Supplementary Note: Sequential mutations in an antibody Fv against a Pseudomonas gp53-like domain-containing protein

The target is the gp53-like domain-containing protein from Pseudomonas.

Target sequence: MTPLRVFQAIAKRVVQASESIAGVAKIATQVQTDSGADTTTIVTPKTLRFGFSASLTTNGYIVFPSWLGGFIIQWIGLSTLGIQGAYSSFTLAFPNVCLAVFPSTLNGSAPGSVSLGAKNQNGFTLYSELLPCGFCAIAFGR

Starting antibody Fv (HC, then LC, each numbered sequentially along its own chain): VH: QVQLQQPGTELVKPGASVKLSCKASGYTSDFNAVHWVKQRPGQGLEWIGHIDPVDGSTNYNEKFKRMATLTVDKSSSTAYMQLSSLTSEDSAVYYCARRDSYETGYLAYWGQGTSVTVSS VL: EIQMTQTTSSLSASLGDRVTISCRASQDIRNYLNWYQQKPDGTVKLLIYYANKLQSGVPSRFSGSGSGTDYSLTISNLEQEDIATYFCQQGRSRSPTFGGGTKLEIK

Backbone model:
């Protein structure tokens, strides 16, 4: 009966881990990870990365994990505005909303400006003081 | 093919305001801004401003900024220009125009124009 | 602002003629130049964009040329339907500007 007594002793001494007590903890569900309210479970790589994706290229994006609200950062690293009010599409359409677009000129030695015309989940339009105008842009949304 | 419909004539008294309409039909994009152009009798074309239908953002020729107000009603696909404090110098034909696809980016579609006459 | 000048305000020509209408910009517009036709009934139509590109549906007898500050519209084999006023317009700056127009009449 020694093996049975050993199992019983282990079960009685298994305690919930805390900041002051060494013990065991359950694996957090995705809901628990996203909510951030639980203090008794362990986050795993799967729940930590859920919803993450990235394309780290010249015209790229970062989709943040679900526990960061599915936030998306996108950019256009180099393009040219050749028509006033021309449309530029995002590499990845925002599933819910485009919150902001920040264009910048790439003209280096000459003063110039670009301004945002319109934006939505799929893209944006630009105007410049003079054409042609090199630009880059960064956009945020979810 | 985009078509722009404007009323033919408006008769207005000095000092009054008028609201001109430009209704789009056919294939349209919210990104294709609506431009407004003035032409006085026997004279050339003068750009007034544009409005982007997506968010209602506007850009004005400084000459017209104090008298013209551009708006859009997306549900009816109609752009409006309100002209205020009219004088005889504002008697003109007022066109609306839209760019085509962004590949050409120019005023490819024009309304027939609204003839505004300011007289007592 | 960029000013556009069409020094010829009216022009008379015969059917079948080759007609050239000139336009000058106050500064380099880098071929961001459009041509419009306004018929006598007031109908306006884009003919040429980016100095020399033909808009869809426009007859090939229309052509554009030029660069820098000097631009031209050419109509070959003039037809009755070409009675109109022709305007140039620069699209380089945020605020477009138009030339004064050239009225074309048939002799």

All structures and outcomes below are computed rather than measured, and no effect described here has been tested at the bench.

1. The first mutant combines HC F31Y/G105H with LC Y32F/R92Y, and it scores far below the parent sequence, here the starting Fv. In the parent, HC F31 (CDR-H1) packs across target Y87, A118, K119, N120, G123, F124 and T125, while HC G105 (CDR-H3) only grazes I83 and Q84. LC Y32 (CDR-L1) packs on G82 and L131, and LC R92 (CDR-L3) bonds to Q84 and L131. The model finds no reliable placement for the mutant. Replacing R92 removes a positive charge and its hydrogen bonding, which may contribute, but the four mutations cannot be separated. The parent is unchanged.

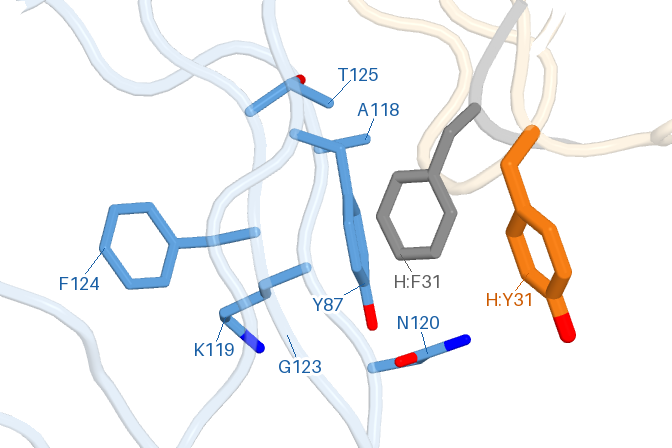
HC F31Y laid onto the parent pose, with the old side chain in gray, the new one in orange and target residues Y87, A118, K119, N120, G123, F124 and T125 in blue. Each close-up shows one of several predicted models, with close polar atoms joined by dashes; only those that persist from model to model count as bonds in the text.

2. HC H50I/V54S with LC R92W is expected to hurt binding badly. Both HC residues lie in CDR-H2, where H50 packs on target Y127 and V54 on A118. LC R92 packs on L130 and L131, its side chain hydrogen-bonds to the backbone of L131, and its own backbone bonds to Q84 and L131. No dependable pose emerges for the mutant, so its new contacts are unknown. Tryptophan can still offer hydrophobic surface to the leucines but lacks arginine's charge, a possible part of the loss. The parent stays as it was.

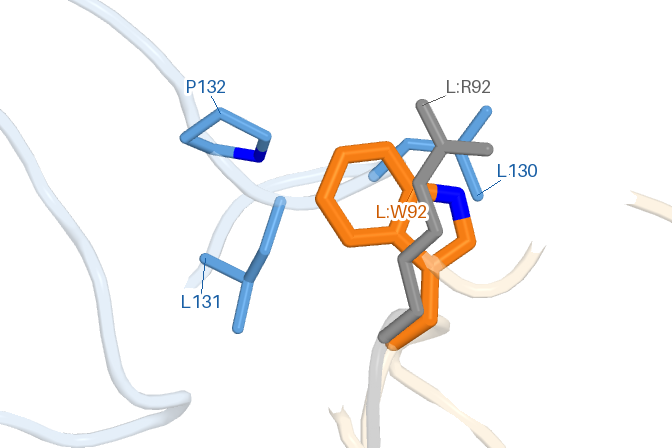
LC R92W laid onto the parent pose, with target residues L130, L131 and P132.

3. For HC Y102W with LC R30Y/R94Y, computed binding goes down by a large margin. HC Y102 (CDR-H3) packs on target Y87 in the parent, and LC R30 (CDR-L1) packs on P132. LC R94 (CDR-L3) does more: it hydrogen-bonds to S115, packs on Y127 and S128, and pairs backbone to backbone with E129. The mutant's position on the target is not predicted with confidence. The two tyrosines remove two positive charges, which may matter beside E129, though nothing here isolates either one. The mutations are dropped.

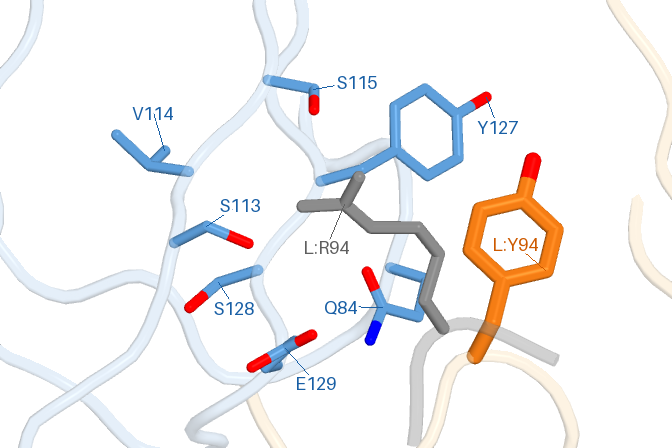
LC R94Y, with target residues Q84, S113, V114, S115, Y127, S128 and E129.

4. The mutant HC F31H/S57D/Y106T also scores far below the parent. F31 has the broad hydrophobic contact described in paragraph 1, S57 (CDR-H2) hydrogen-bonds to the backbone of target G117, and Y106 (CDR-H3) has no lasting contact with the target. The modelled complex is too uncertain to show what replaces these interactions. Histidine is smaller and more polar than phenylalanine, and aspartate brings a negative charge to position 57; either change could be unfavorable, and the result does not say which. The parent is retained.

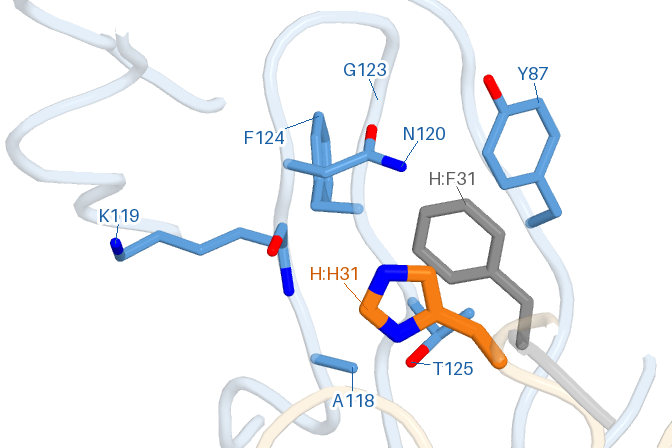
HC F31H laid onto the parent pose, with target residues Y87, A118, K119, N120, G123, F124 and T125.

5. Next come HC S57E/T104Y and LC Y32R, a mutant whose predicted binding is much weaker than the parent's. S57 makes the hydrogen bond to the G117 backbone, T104 (CDR-H3) is only in slight contact with target I83, and LC Y32 packs on G82 and L131. Again the model cannot place the mutant convincingly. Two of the mutations introduce charge and the third adds bulk, so several explanations remain open. None of the three is carried forward.

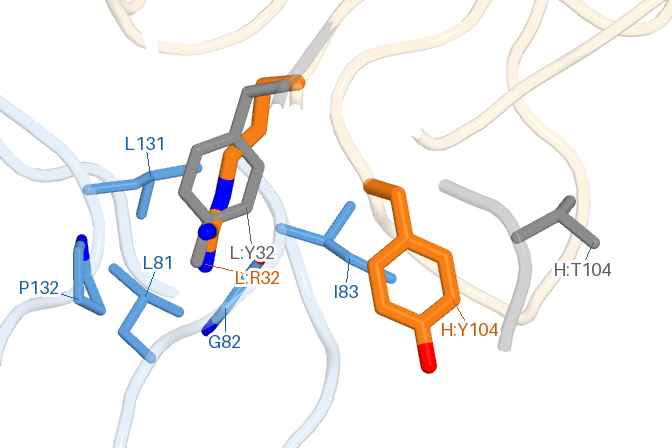
LC Y32R and HC T104Y laid onto the parent pose, with target residues L81, G82, I83, L131 and P132.

6. LC Y32R is now tried alone, and the score again falls far below the parent. This single mutation is therefore enough to produce a large predicted loss, and the failure in paragraph 5 need not involve S57E or T104Y. Tyrosine 32 packs on target G82 and L131; with arginine in its place, the binding pose is no longer predicted reliably. A likely reason is that a charged, flexible side chain is a poor substitute for an aromatic ring beside leucine. Y32 remains in the parent.

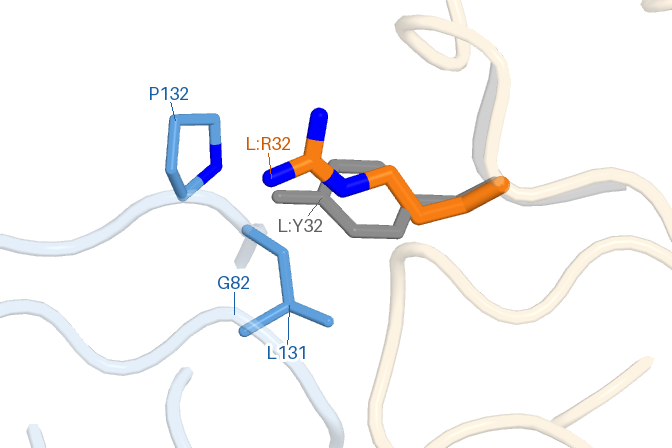
LC Y32R laid onto the parent pose, with target residues G82, L131 and P132.

7. HC D52I, a single mutation in CDR-H2, scores far above the parent. Aspartate 52 packs on target A118 and hydrogen-bonds to Y127. Isoleucine gives up that hydrogen bond but packs on G117, A118 and Y127. Nearby, HC V54 shifts its packing from A118 to N120, HC D55 gains a hydrogen bond to the K119 backbone, and LC R94 adds a backbone pairing with S128, while LC R30 no longer packs on P132. The gain plausibly comes from placing a hydrophobic side chain, rather than a charged one, against this largely nonpolar patch. D52I enters the parent sequence.

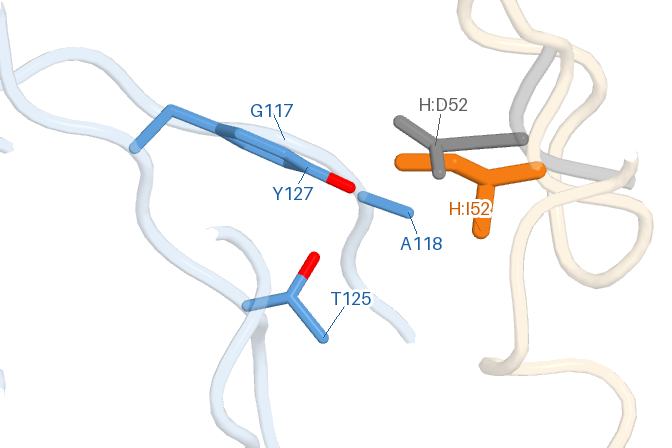
HC D52I, with target residues G117, A118, T125 and Y127.

8. On the new parent, HC Y106T with LC R30Y/R92W/R94L is expected to hurt severely. HC Y106 makes no stable target contact, and LC R30 now only skims L131 and P132. The other two arginines are busier: R92 bonds to Q84 and L131 and packs on L130 and L131, while R94 hydrogen-bonds to S115, packs on Y127 and pairs with the S128 and E129 backbones. The mutant has no trustworthy pose. Losing three positive charges at once is a reasonable suspect, but their separate effects are unresolved. The parent holds.

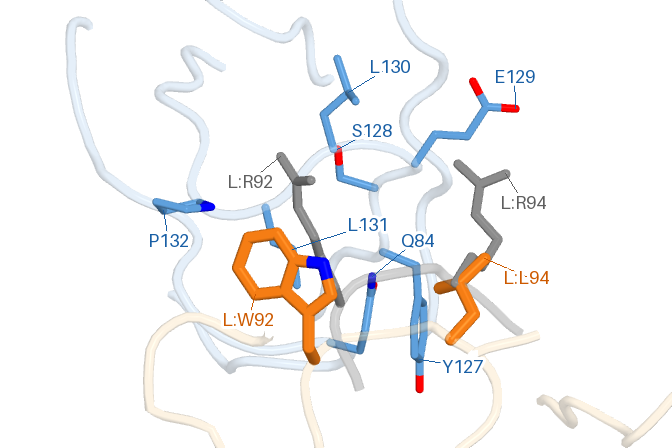
LC R92W and R94L, with target residues Q84, Y127, S128, E129, L130, L131 and P132.

9. HC I52Q with LC Y32H/S93M/R94H sends computed binding far down. I52 supplies the packing on target G117, A118 and Y127 gained in paragraph 7. LC Y32 now hydrogen-bonds to the G82 backbone as well as packing on G82 and L131, the backbone of LC S93 (CDR-L3) bonds to Q84, and R94 keeps the contacts listed in paragraph 8. How the mutant would sit is left unsettled. Glutamine is polar where isoleucine is hydrophobic, which may weaken the CDR-H2 contact, but four mutations share the result. None is kept.

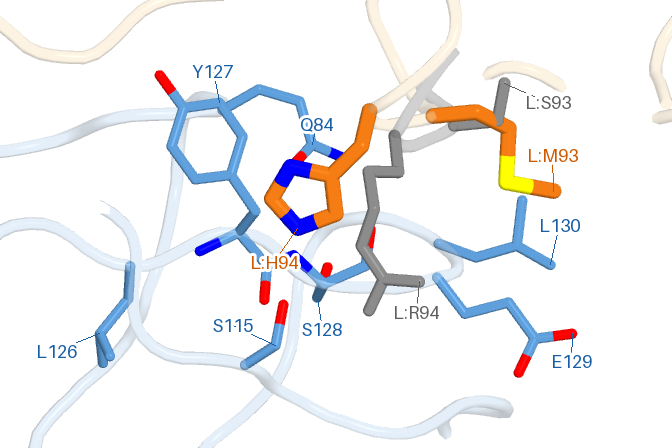
LC R94H and S93M laid onto the parent pose, with target residues Q84, S115, L126, Y127, S128, E129 and L130.

10. The mutant HC F31H/I52W/Y106F lands far below the parent. F31 still covers the broad patch from target Y87 to T125, I52 packs on G117, A118 and Y127, and Y106 remains without a steady partner. The prediction gives no firm pose. Tryptophan is hydrophobic like isoleucine but much larger, so crowding at position 52 is one possibility; F31H is another, and the two are not separated. The parent is untouched.

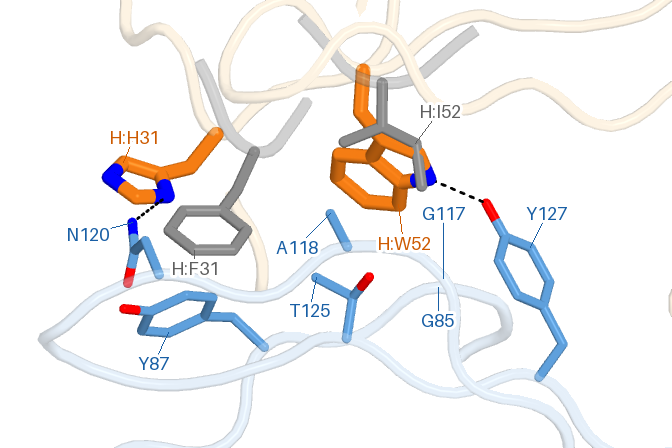
HC F31H and I52W, with target residues G85, Y87, G117, A118, N120, T125 and Y127.

11. HC I52V/E103D with LC Y32N/R92L is another mutant predicted to bind far less well than its parent. Valine is only slightly smaller than isoleucine, and HC E103 (CDR-H3) merely brushes target I83. The LC mutations alter more: Y32N removes an aromatic ring that packs on G82 and L131, and R92L removes a charge and the side-chain hydrogen bond to the L131 backbone. The LC changes are the more drastic chemically, though without a credible pose their share cannot be assigned. The parent does not change.

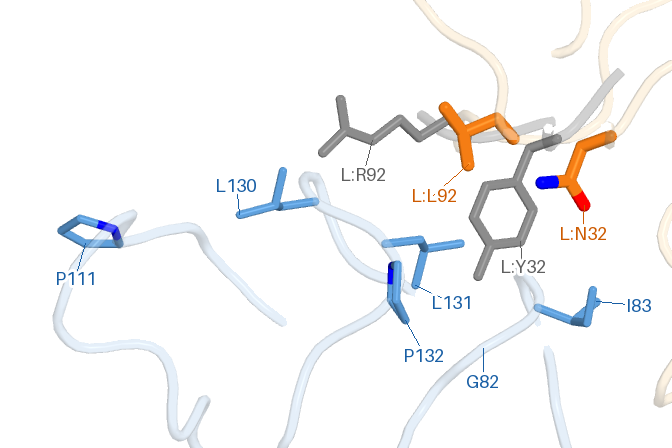
LC R92L and Y32N, with target residues G82, I83, P111, L130, L131 and P132.

12. LC R94H, tested by itself, leaves the score essentially level with the parent. Arginine 94 hydrogen-bonds to target S115, packs on Y127 and pairs with the backbones of S128 and E129. Histidine keeps only the packing on Y127, and LC S93 loses its backbone hydrogen bond to Q84. The contacts do not explain why so many losses cost so little. As there is no gain, arginine stays in the parent.

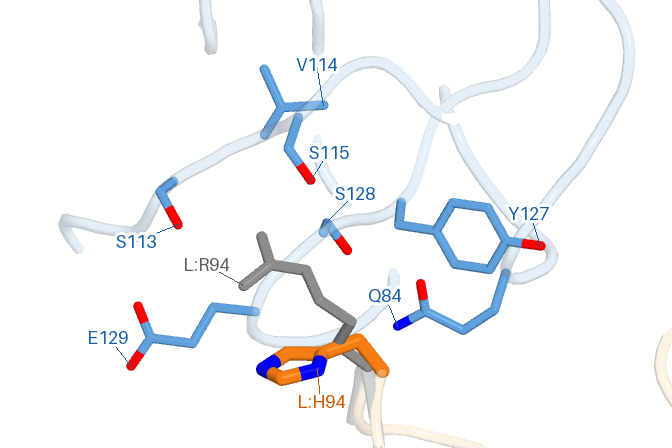
LC R94H, with target residues Q84, S113, V114, S115, Y127, S128 and E129.

13. Three CDR-H3 mutations, HC Y102E/E103F/G105D, together score above the parent. Beforehand, Y102 and E103 touch target I83 only lightly and G105 has no steady contact. Afterward, E102 packs on Y87 and pairs with it backbone to backbone, F103 also packs on Y87, and D105 packs on I83. HC H50 gains a hydrogen bond to Y127. Fuller contact with the aromatic Y87 probably helps, but the credit belongs to the group. All three mutations join the parent.

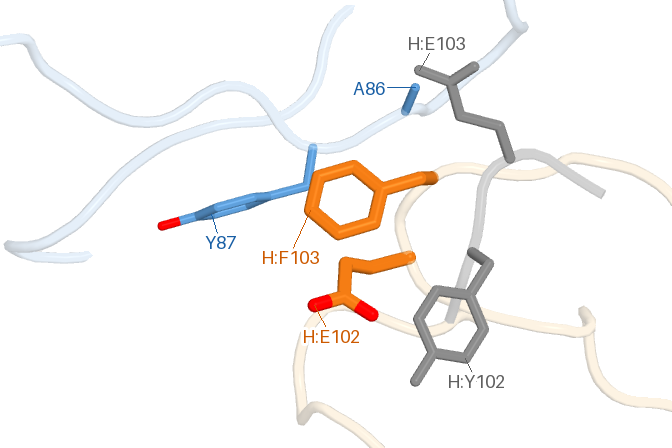
HC Y102E and E103F, with the old binder laid onto the new pose and target residues A86 and Y87.

14. HC F103I alone scores below the parent, a clear loss but not a collapse. Phenylalanine 103 packs on target Y87; isoleucine no longer does, and has only a passing contact with I83. HC S57 also loses its packing on A118. Both side chains are hydrophobic, so the missing aromatic ring is the likelier cause. F103 stays in the parent.

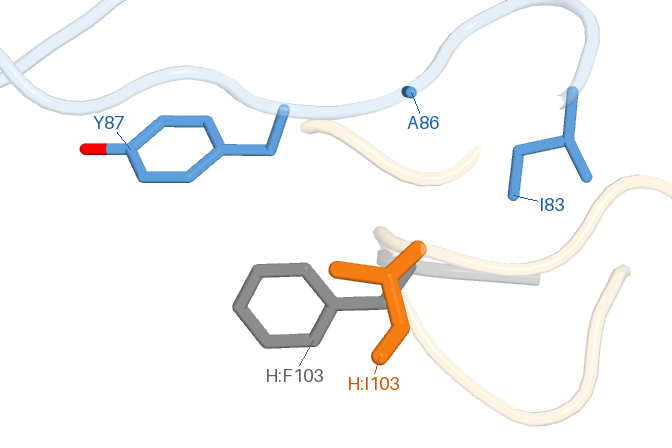
HC F103I, with target residues I83, A86 and Y87.

15. The mutant HC F31H/S57A/F103E with LC P96S scores above the parent. H31 packs only on target Y87, giving up the rest of F31's patch, and E103 returns to a light touch on G82 and I83. A57 packs on G117 and T125, where S57 had packed on A118. LC P96 (CDR-L3) has no steady contact before or after. Elsewhere, HC I52 trades A118 for G85, HC V54 trades N120 packing for Y87 packing plus a backbone hydrogen bond to N120, and HC D55 loses its bond to the K119 backbone. The small, nonpolar alanine may suit its site, but no mutation is isolated. All four are carried forward.

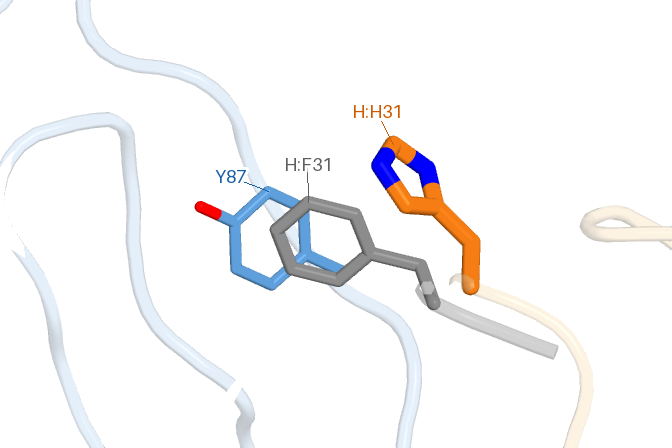
HC F31H, with the old binder laid onto the new pose and target residue Y87.

16. HC I52S/D55E/D105E with LC R94Y drops far below the parent, and the binder shifts on the target. S52 loses the packing on target G85. E55 keeps A118 but loses Y87 and the hydrogen bonds D55 makes to T125, E105 moves from I83 to Q84, and Y94 packs only on E129. HC H50 loses its hydrogen bond to Y127, and HC V54 its contacts with Y87 and N120; LC Y32 gains packing on G82. Serine is probably too small and polar to replace isoleucine, though the loss is shared. The parent is kept.

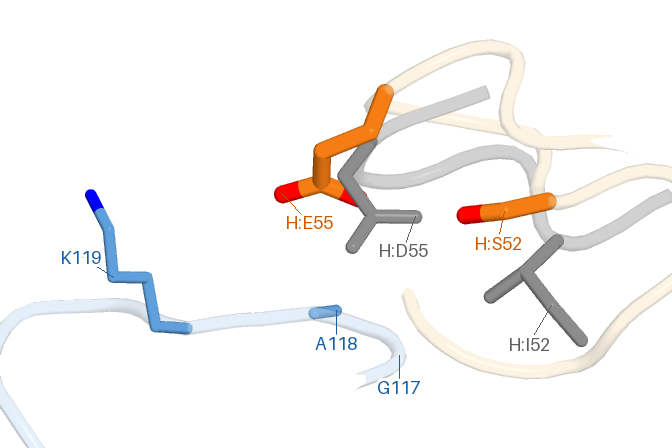
HC D55E and I52S, with the old binder laid onto the new pose and target residues G117, A118 and K119.

17. HC H50Q/N59I/E103Y with LC Q27L is likewise expected to hurt by a large margin. Q50 exchanges its contacts with target Y127 for a hydrogen bond to the Q84 backbone, while I59 packs on Q84 as well as Y127. Y103 still only grazes I83, and L27 loses a faint contact with L130. HC V54 loses its backbone hydrogen bond to N120, and HC D55 its packing on Y87 and its bond to the T125 backbone. LC R94 gains packing on Q84. Losing histidine's aromatic contact with Y127 may contribute, but the cause is not isolated. The mutations are discarded.

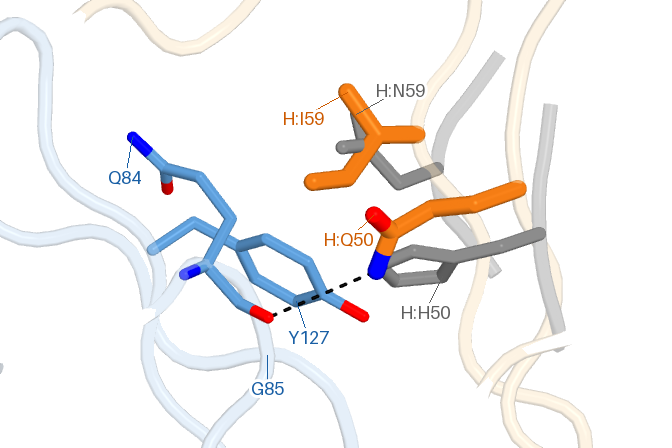
HC H50Q and N59I, with target residues Q84, G85 and Y127.

The best design overall is the mutant of paragraph 15. It differs from the starting Fv by HC F31H/D52I/S57A/Y102E/G105D and LC P96S, with HC position 103 back to glutamate, and it is predicted to score far above the start.

Best design (HC, then LC): VH: QVQLQQPGTELVKPGASVKLSCKASGYTSDHNAVHWVKQRPGQGLEWIGHIIPVDGATNYNEKFKRMATLTVDKSSSTAYMQLSSLTSEDSAVYYCARRDSEETDYLAYWGQGTSVTVSS VL: EIQMTQTTSSLSASLGDRVTISCRASQDIRNYLNWYQQKPDGTVKLLIYYANKLQSGVPSRFSGSGSGTDYSLTISNLEQEDIATYFCQQGRSRSSTFGGGTKLEIK

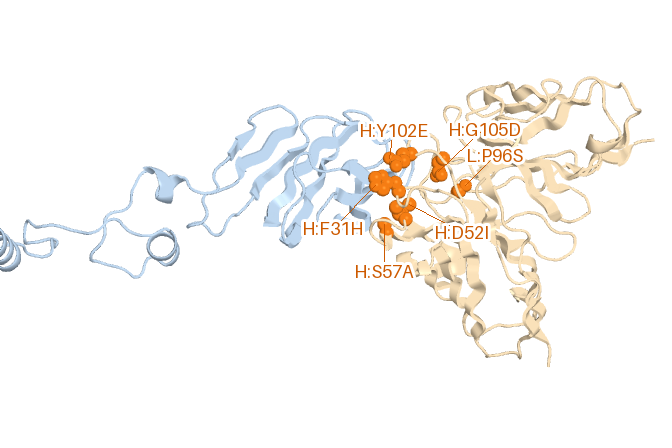
The whole complex, target in pale blue and binder in pale orange, with side chains that differ from the starting Fv shown as orange spheres.

Taken together, the predictions favor a hydrophobic side chain at HC 52, facing target G85, G117, A118 and Y127. Isoleucine is the one choice supported by a single mutation; glutamine, serine, valine and tryptophan all appear in failed groups, so the best size is unsettled. HC 57 seems to prefer something small and uncharged: alanine belongs to a successful group, aspartate and glutamate only to failed ones.

On the LC, tyrosine at 32 is worth keeping for its contacts with G82, L131 and P132, and arginine there is the clearest thing to avoid. Arginine at 92 serves Q84, L130 and L131, and every mutant replacing it fails, though always in company. Position 94 is more forgiving, since histidine alone changes little.

Around target Y87, HC 31 can be histidine in the best design, although the same mutation sits in two earlier failures. In CDR-H3, acidic residues at 102 and 105 arrive with a gain but are never tested singly, and position 103 depends on its surroundings: phenylalanine beats isoleucine there, yet glutamate is present in the best design. HC H50 and N59 against Y127, and D55 against Y87, A118 and T125, are best left alone until single mutations say otherwise.